# Side-chain swaps in a minibinder against a Pseudomonas PBECR2 protein

The target was a PBECR2 nuclease fold domain-containing protein from Pseudomonas.

Target sequence: TLARELRTHALEEVTAASSHEDAIEVTAQHLGFIDSAILSITVITPMGDVTILRSSIYHIVEKRLDARERYVRLALDTLTGPLEVWKVAFTDGTDRLAFIGAYESKRQMLVSVVFIEGQMLWNFMHTDAKSLNKHRHGELLYKRYTLF

Starting binder sequence: SNLEFAKLQTGLIVERIEGAIKYLEKLPKKSPMALNLIIKLKALLAKAKKAYAEIMKEKDFKKQTEKLRALVNETQAELVIHEKVLDEVERQQ

The two are predicted to dock like this:
């Protein structure tokens, strides 16, 4: 099935930060916000350019129990070379894209999901292999593999 | 900046290629498909590194950014082709 043959070998995780403010700084550094004057960056993706706003980092790493800063390199890699991209229509008529990456880390699969709204990064998270399919719905726009 | 981000994306792609090579080289028995894939991945890696070094010599910041963005797109596209072969090698294990 999907997980067995389609996993990317995992990149090194970032060490979890001790506070929200530190998590923001670590995430910004790993996204290339090397100068405080830089407020946005552009990511090259198979679905076109995606903008990351520095201000969006606040909300992404806000939940300290999730420590999402750990997965920033996986999120960036998922944007660069996703396994799949799904278009999800919302009830308010807006469309969002879910970029999905599947990674082998030690003896487990890590799933990176990056959400895009209006060609701007909205959020990223990791989830586990058993939760993978809940993010694979709507219209499939891109796949890195051939179905058998 | 867009240049610095493209450098970051290039680095991630290089890490993925290197990781795939390392995985394949650790396989206890290597099919002809796996051996050929190692050759292809090493060639892609060398090509990307050479192109990156040449792009870093570009003095026009705008041209440099455009060339690096093109390198990211081209290298990623070729890597996808090789990753499909990697999936088949892994299935045969």
């Amino acid at each position: 099935t999907l997980a067995r043959e389609l996993r990317t070998h995992a990149l090194e995780e970032v060490t979890a930060a001790s506070s929200h403010e530190d998590a923001i700084e670590v995430t910004a550094q790993h996204l290339g916000f090397i100068d405080s004057a830089i407020l946005s960056i552009t990511v090259i993706t198979p679905m076109g350019d995606v903008t990351i706003l520095r201000s969006s980092i606040y909300h992404i790493v806000e939940k300290r129990l999730d420590a999402r800063e750990r997965y920033v390199r996986l999120a960036l890699d998922t944007l660069t070379g996703p396994l799949e991209v799904w278009k999800v229509a919302f009830t308010d008529g807006t469309d969002r894209l879910a970029f999905i990456g599947a990674y082998e880390s030690k003896r487990q699969m890590l799933v990176s999901v990056v959400f895009i709204e209006g060609q701007m990064l909205w959020n990223f998270m990791h989830t586990d292999a058993k939760s993978l399919n809940k993010h694979r719905h709507g219209e499939l726009l891109y796949k890195r593999y051939t179905l058998f | 900046s867009n240049l610095e981000f493209a450098k970051l994306q290039t680095g991630l792609i290089v890490e993925r290629i290197e990781g795939a090579i390392k995985y394949l080289e650790k396989l206890p028995k290597k099919s002809p498909m796996a051996l050929n894939l190692i050759i292809k991945l090493k060639a892609l890696l060398a090509k990307a590194k050479k192109a990156y070094a040449e792009i870093m010599k570009e003095k026009d910041f705008k041209k440099q950014t455009e060339k690096l963005r093109a390198l990211v797109n081209e290298t990623q596209a070729e890597l996808v082709i090789h990753e499909k072969v990697l999936d088949e090698v892994e299935r045969q294990q």

Every structure and binding effect described here was predicted by computation rather than measured.

1. The first swap was Q76→N in helix 3 of the binder, where the glutamine only grazed target T80 and G81. Predicted affinity for this variant went down, and the starting design remained the parent sequence. The model could not place the variant reliably, and the glutamine's faint contacts did not explain why a shorter amide should matter.

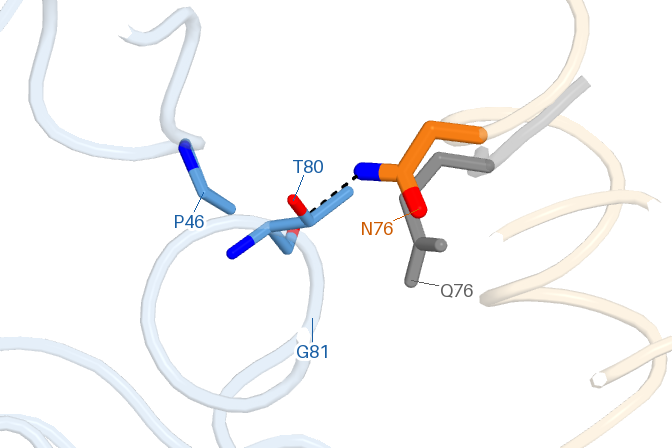
Q76→N near target P46, T80 and G81, with the old side chain in gray, the new one in orange and target residues in blue. Dashes in these pictures mark polar contacts in a single prediction; the text goes by what most predictions agree on, which may be fewer bonds.

2. K84→Q replaced a helix 3 lysine that rested against target R144 and Y145. In this variant, modelled recognition of the target was far better, and it became the parent sequence. The glutamine formed a hydrogen bond to the backbone of R144, while binder Q9 gained contact with target V43 and binder R91 with target E5. A neutral amide probably suited the site because it could bond to the main chain without putting a positive charge beside an arginine.

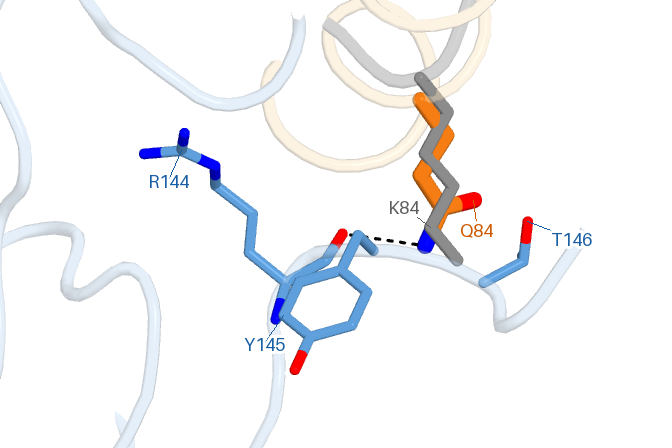
K84→Q with target R144, Y145 and T146.

3. E83→K reversed the charge of a helix 3 glutamate that lay against target R144 and formed a salt bridge with it. According to the structural model, the swap greatly decreased binding, and it was dropped. No dependable arrangement of the complex emerged. Repulsion between the new lysine and the target arginine was a likely cause.

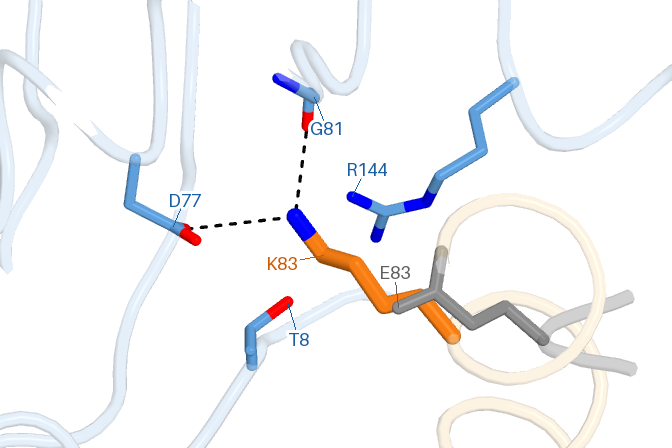
E83→K with target T8, D77, G81 and R144.

4. L8→N put a polar amide in helix 1, in place of a leucine that touched target L76. Predicted affinity fell steeply, so the parent sequence kept its leucine. The variant's position on the target was uncertain. Asparagine is smaller than leucine and costly to strip of water, which presumably made it a poor partner for a hydrophobic surface.

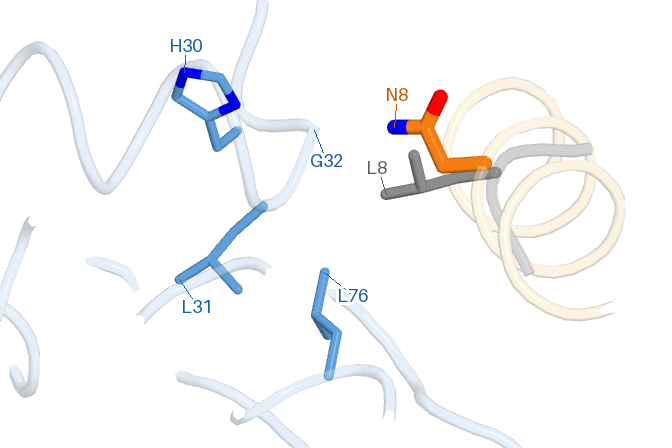
L8→N with target H30, L31, G32 and L76.

5. E88→F introduced an aromatic ring late in helix 3, where the glutamate had only brushed target F148. Computed recognition of the target was far poorer, and the swap was not kept. The new phenylalanine made no lasting contact with the target, despite the aromatic neighbor on offer. The contacts did not account for so large a loss.

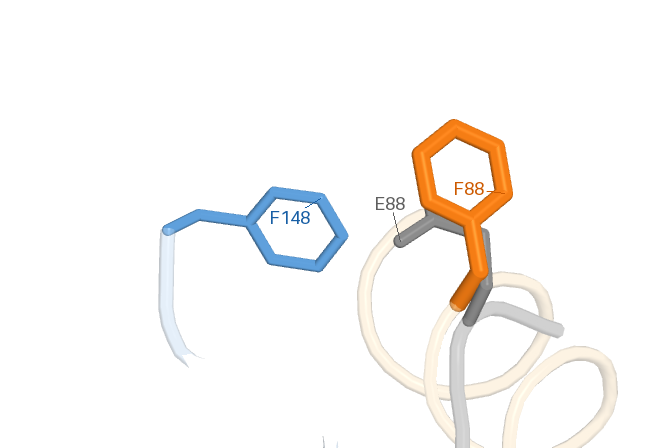
E88→F with target F148.

6. E15→D shortened a helix 1 glutamate that leaned on target L11 and formed a salt bridge with target R73. In the structural model, this decreased binding, and the parent sequence stood. The aspartate touched target A10 instead of either former partner. Binder L12 picked up target D77, but binder Q9, D87 and R91 lost their contacts with target V43, L6 and E5, respectively. Since the charge was unchanged, the reach given by glutamate's extra methylene seemed to be what mattered.

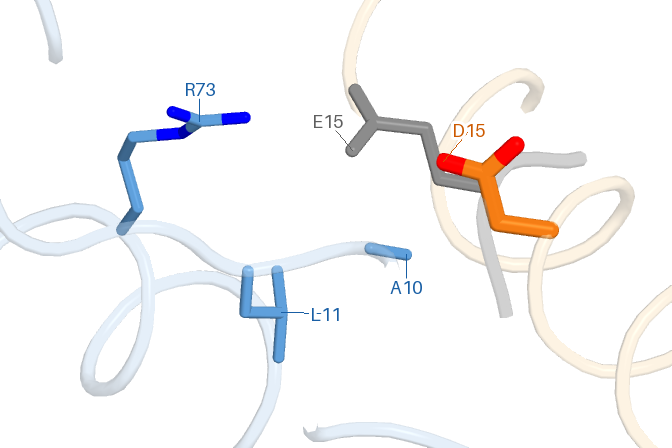
E15→D with target A10, L11 and R73.

7. R16→L replaced a helix 1 arginine that touched target T8, formed a salt bridge with D77 and hydrogen-bonded to the backbone of G81, while lying near the like charge of target R144. Predicted affinity dropped sharply, and the arginine stayed. The model gave no trustworthy placement for the variant. Leucine could form neither polar interaction, a loss that apparently outweighed any relief from charge repulsion.

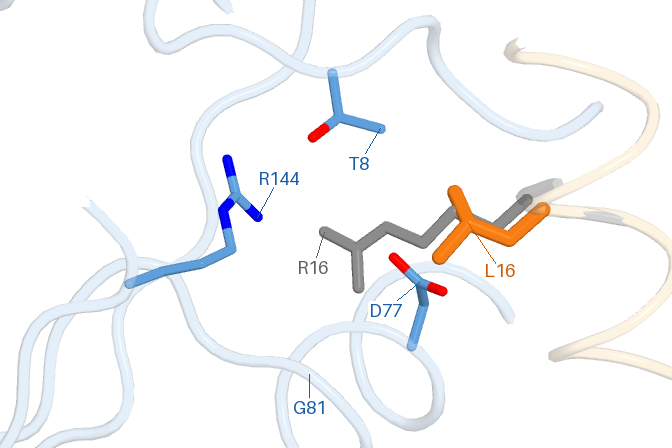
R16→L laid onto the parent's pose, with target T8, D77, G81 and R144.

8. E90→K reversed a charge near the end of helix 3, where the glutamate lay against target E5. In this variant, predicted recognition was much better, and the swap joined K84→Q in the parent sequence. The lysine kept the E5 contact and added a hydrogen bond to the backbone of target R7, while binder D87 lost its contact with E5. The gain plausibly came from separating two acidic groups and supplying a donor to the target's main chain.

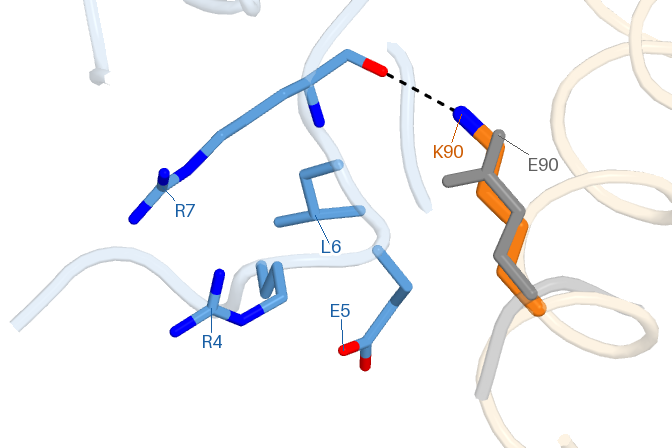
E90→K with target R4, E5, L6 and R7.

9. Q9→M changed a helix 1 glutamine that sat against target V43 and I44 and hydrogen-bonded to both the I44 backbone and T80. According to the model, binding decreased greatly, and the variant was set aside. Methionine touched target L76 and T80 but made neither hydrogen bond. Elsewhere, binder N2 lost its bond to target T42, binder R16 its bond to target G81, and binder I13 its contact with target T80. New packing of binder L12 and R16 against target D77, and of binder N73 against target I44, did not compensate. The glutamine's amide probably helped hold the whole helix in position.

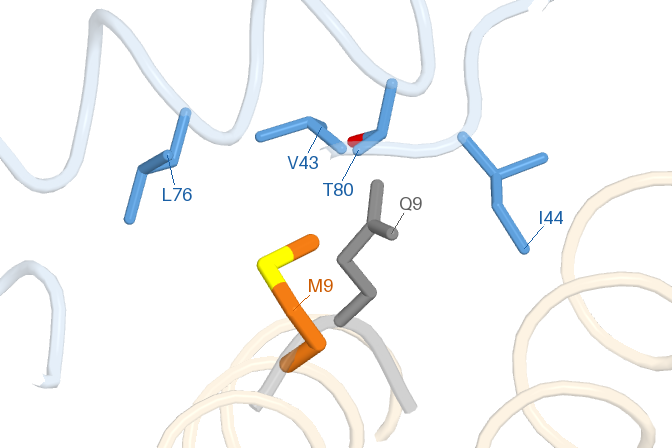
Q9→M with target V43, I44, L76 and T80.

10. L8→V exchanged the binder leucine that touched target L76 for a smaller hydrophobic residue. Predicted affinity went far down, leaving the parent sequence unchanged. The complex could not be modelled with confidence. Nonpolar character alone appeared insufficient: valine has less reach than leucine, and its branching next to the backbone is less favorable in a helix.

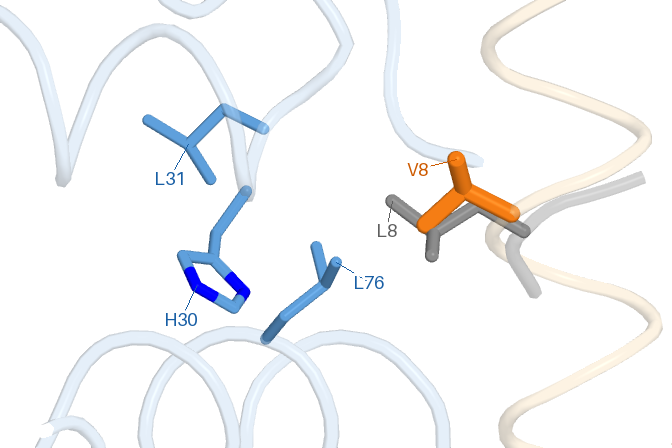
L8→V with target H30, L31 and L76.

11. L12→H altered the leucine one turn further along helix 1, which also rested on target L76. Modelled recognition was much poorer, and the leucine was retained. The histidine's contacts could not be established. Its rigid, polar ring may have fitted badly where binder L8 and L12 together covered a hydrophobic side chain.

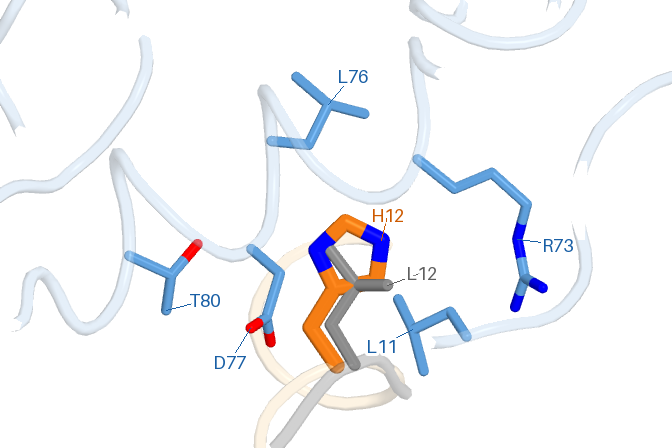
L12→H laid onto the parent's pose, with target L11, R73, L76, D77 and T80.

12. L8→E put a longer, acidic side chain where the binder leucine met target L76. The structural model indicated a large decrease in binding, and the swap was discarded. Again there was no reliable bound arrangement. Burying a carboxylate against a leucine was probably costly, and together with the asparagine and valine variants, this suggested that the site needed both leucine's shape and its nonpolar surface.

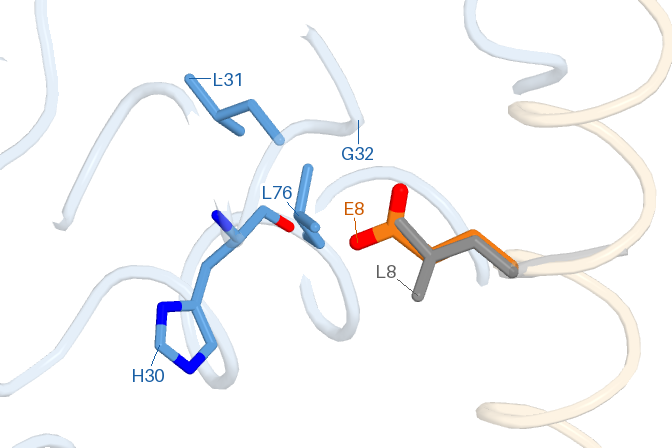
L8→E laid onto the parent's pose, with target H30, L31, G32 and L76.

13. N2→Y enlarged a residue at the start of helix 1 that hydrogen-bonded to target T42. Predicted affinity for the variant was far lower, so asparagine remained. The model left the binder's placement unresolved. Tyrosine can also form hydrogen bonds, but its hydroxyl sits at the far end of a bulky ring, which may not have fitted beside this target strand.

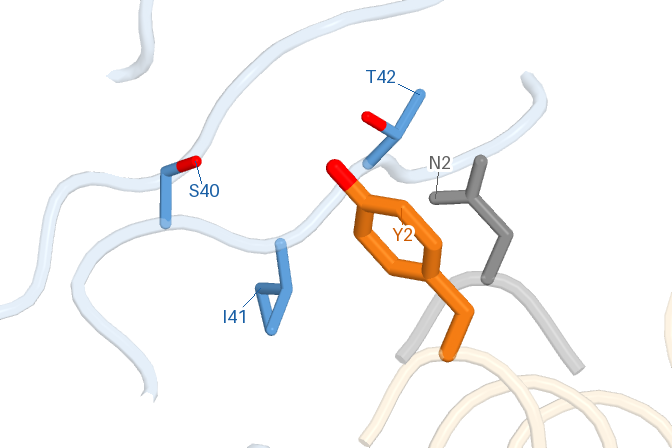
N2→Y with target S40, I41 and T42.

14. F5→T put a small polar residue in place of a helix 1 phenylalanine that contacted target L31, I41, V43 and L76. In this variant, computed recognition was better, and the swap entered the parent sequence. Threonine kept the V43 contact and hydrogen-bonded to the backbone of L31. Binder S1 gained a main-chain hydrogen bond with target G32, and binder L8 reached target H30 and L31, although binder N2 lost a bond to target T42 and binder R91 its contact with target E5. The smaller side chain may have let the start of the helix settle closer to the target's backbone.

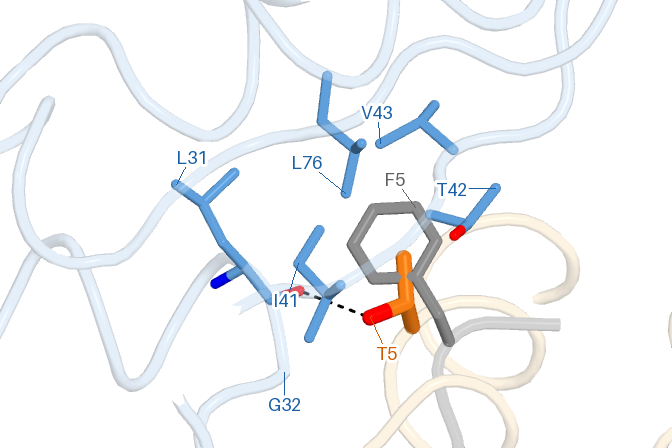
F5→T with target L31, G32, I41, T42, V43 and L76.

15. D87→T removed a helix 3 aspartate that touched target L6 and formed a salt bridge with target R144. According to the model, binding was essentially unaffected, and the parent sequence was kept. Threonine lay against target E5 and hydrogen-bonded to its backbone, while binder E83 and Q84 lost packing against target R144 and T146, respectively. The new interactions seemed roughly to balance the lost ones.

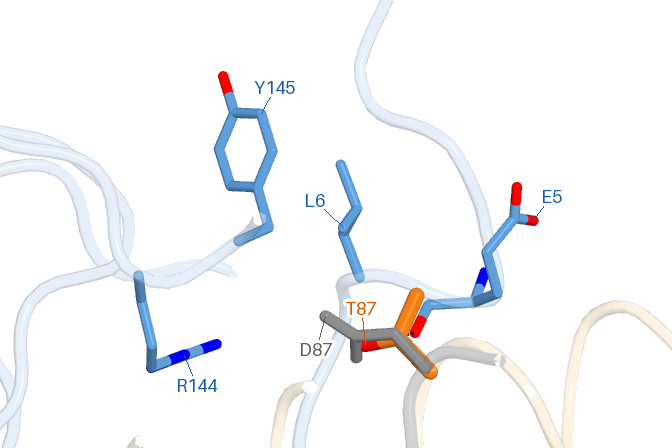
D87→T with target E5, L6, R144 and Y145.

16. R16→M substituted a long, flexible, uncharged side chain for the binder arginine that paired with target D77 and bonded to the G81 backbone, close to target R144. Predicted affinity fell heavily, and the swap was not carried forward. No convincing complex was obtained. As with leucine, the likely cause was loss of the charged, hydrogen-bonding tip, which greater length could not replace.

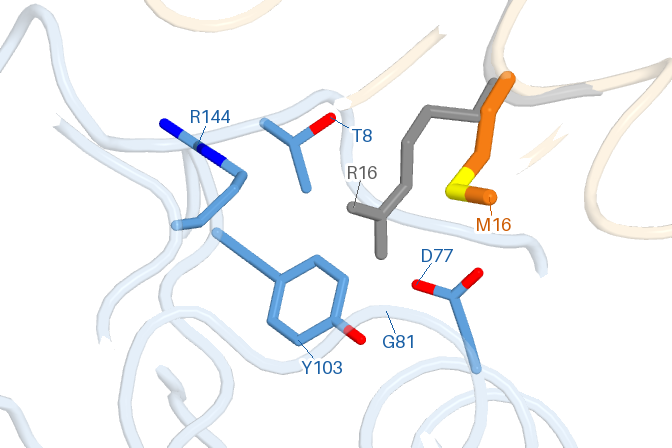
R16→M laid onto the parent's pose, with target T8, D77, G81, Y103 and R144.

17. E4→N shortened and neutralized a helix 1 glutamate that lay against target G32 and I34. Modelled recognition was about the same, and the parent sequence did not change. Asparagine kept only the I34 contact, and the main-chain bond between binder S1 and target G32 disappeared. Neither that bond nor the negative charge appeared essential at this edge of the interface.

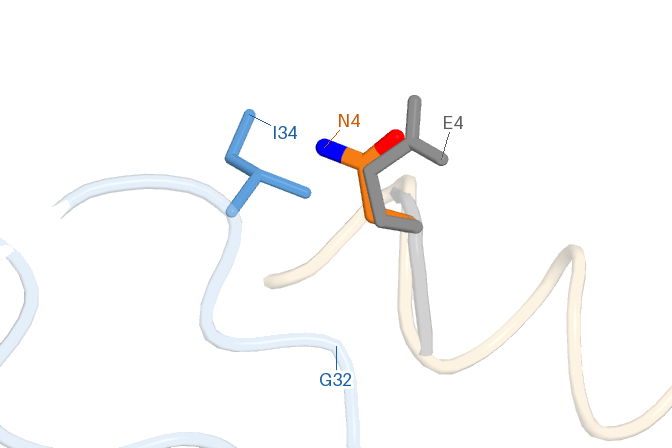
E4→N with target G32 and I34.

18. E83→Q neutralized the helix 3 glutamate that rested on target R144 and formed a salt bridge with it. In the structural model, the swap left binding roughly unchanged, and the glutamate was kept. Glutamine still lay against R144, but that arginine lost its salt bridges to both binder position 83 and binder D87. Read alongside E83→K, this suggested that avoiding a positive charge here mattered more than keeping a negative one.

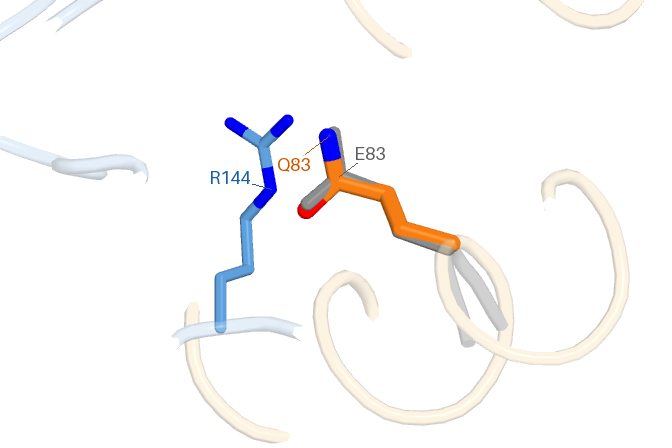
E83→Q with target R144.

The best design overall carried F5→T + K84→Q + E90→K. It was predicted to bind far better than the starting design, and its interface was modelled with confidence.

Final binder sequence: SNLETAKLQTGLIVERIEGAIKYLEKLPKKSPMALNLIIKLKALLAKAKKAYAEIMKEKDFKKQTEKLRALVNETQAELVIHEQVLDEVKRQQ

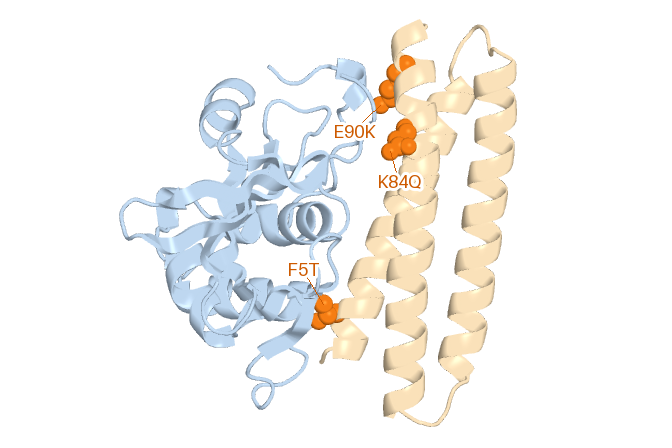
The whole final complex, with the target in pale blue, the binder in pale orange and the side chains of F5→T + K84→Q + E90→K as orange spheres.

On binder helix 1, the predictions favored a short hydrophobic patch surrounded by well-placed polar groups. Leucine was preferred at positions 8 and 12, which in the final complex covered target H30, L31, L76 and D77. Around them, the preferred residues were a glutamine at 9 bonding to target I44 and T80, a glutamate at 15 long enough to reach target R73, and an arginine at 16 engaging target D77 and G81. Near the start of the helix, compact hydrogen-bonding residues at 2 and 5 did better than aromatic ones, while position 4 tolerated a neutral amide.

On helix 3, the predictions favored side chains that bonded to the target's backbone: glutamine at 84 for target R144, and lysine at 90 for target R7. In the final complex that lysine also formed a salt bridge with target E104. Binder positions 83 and 87 each accepted a neutral polar residue. The changes to avoid, by these predictions, were lysine next to target R144, smaller or polar replacements for the interface leucines, nonpolar replacements for binder Q9 and R16, shorter side chains at binder positions 15 and 76, and aromatic rings at binder positions 2 and 88.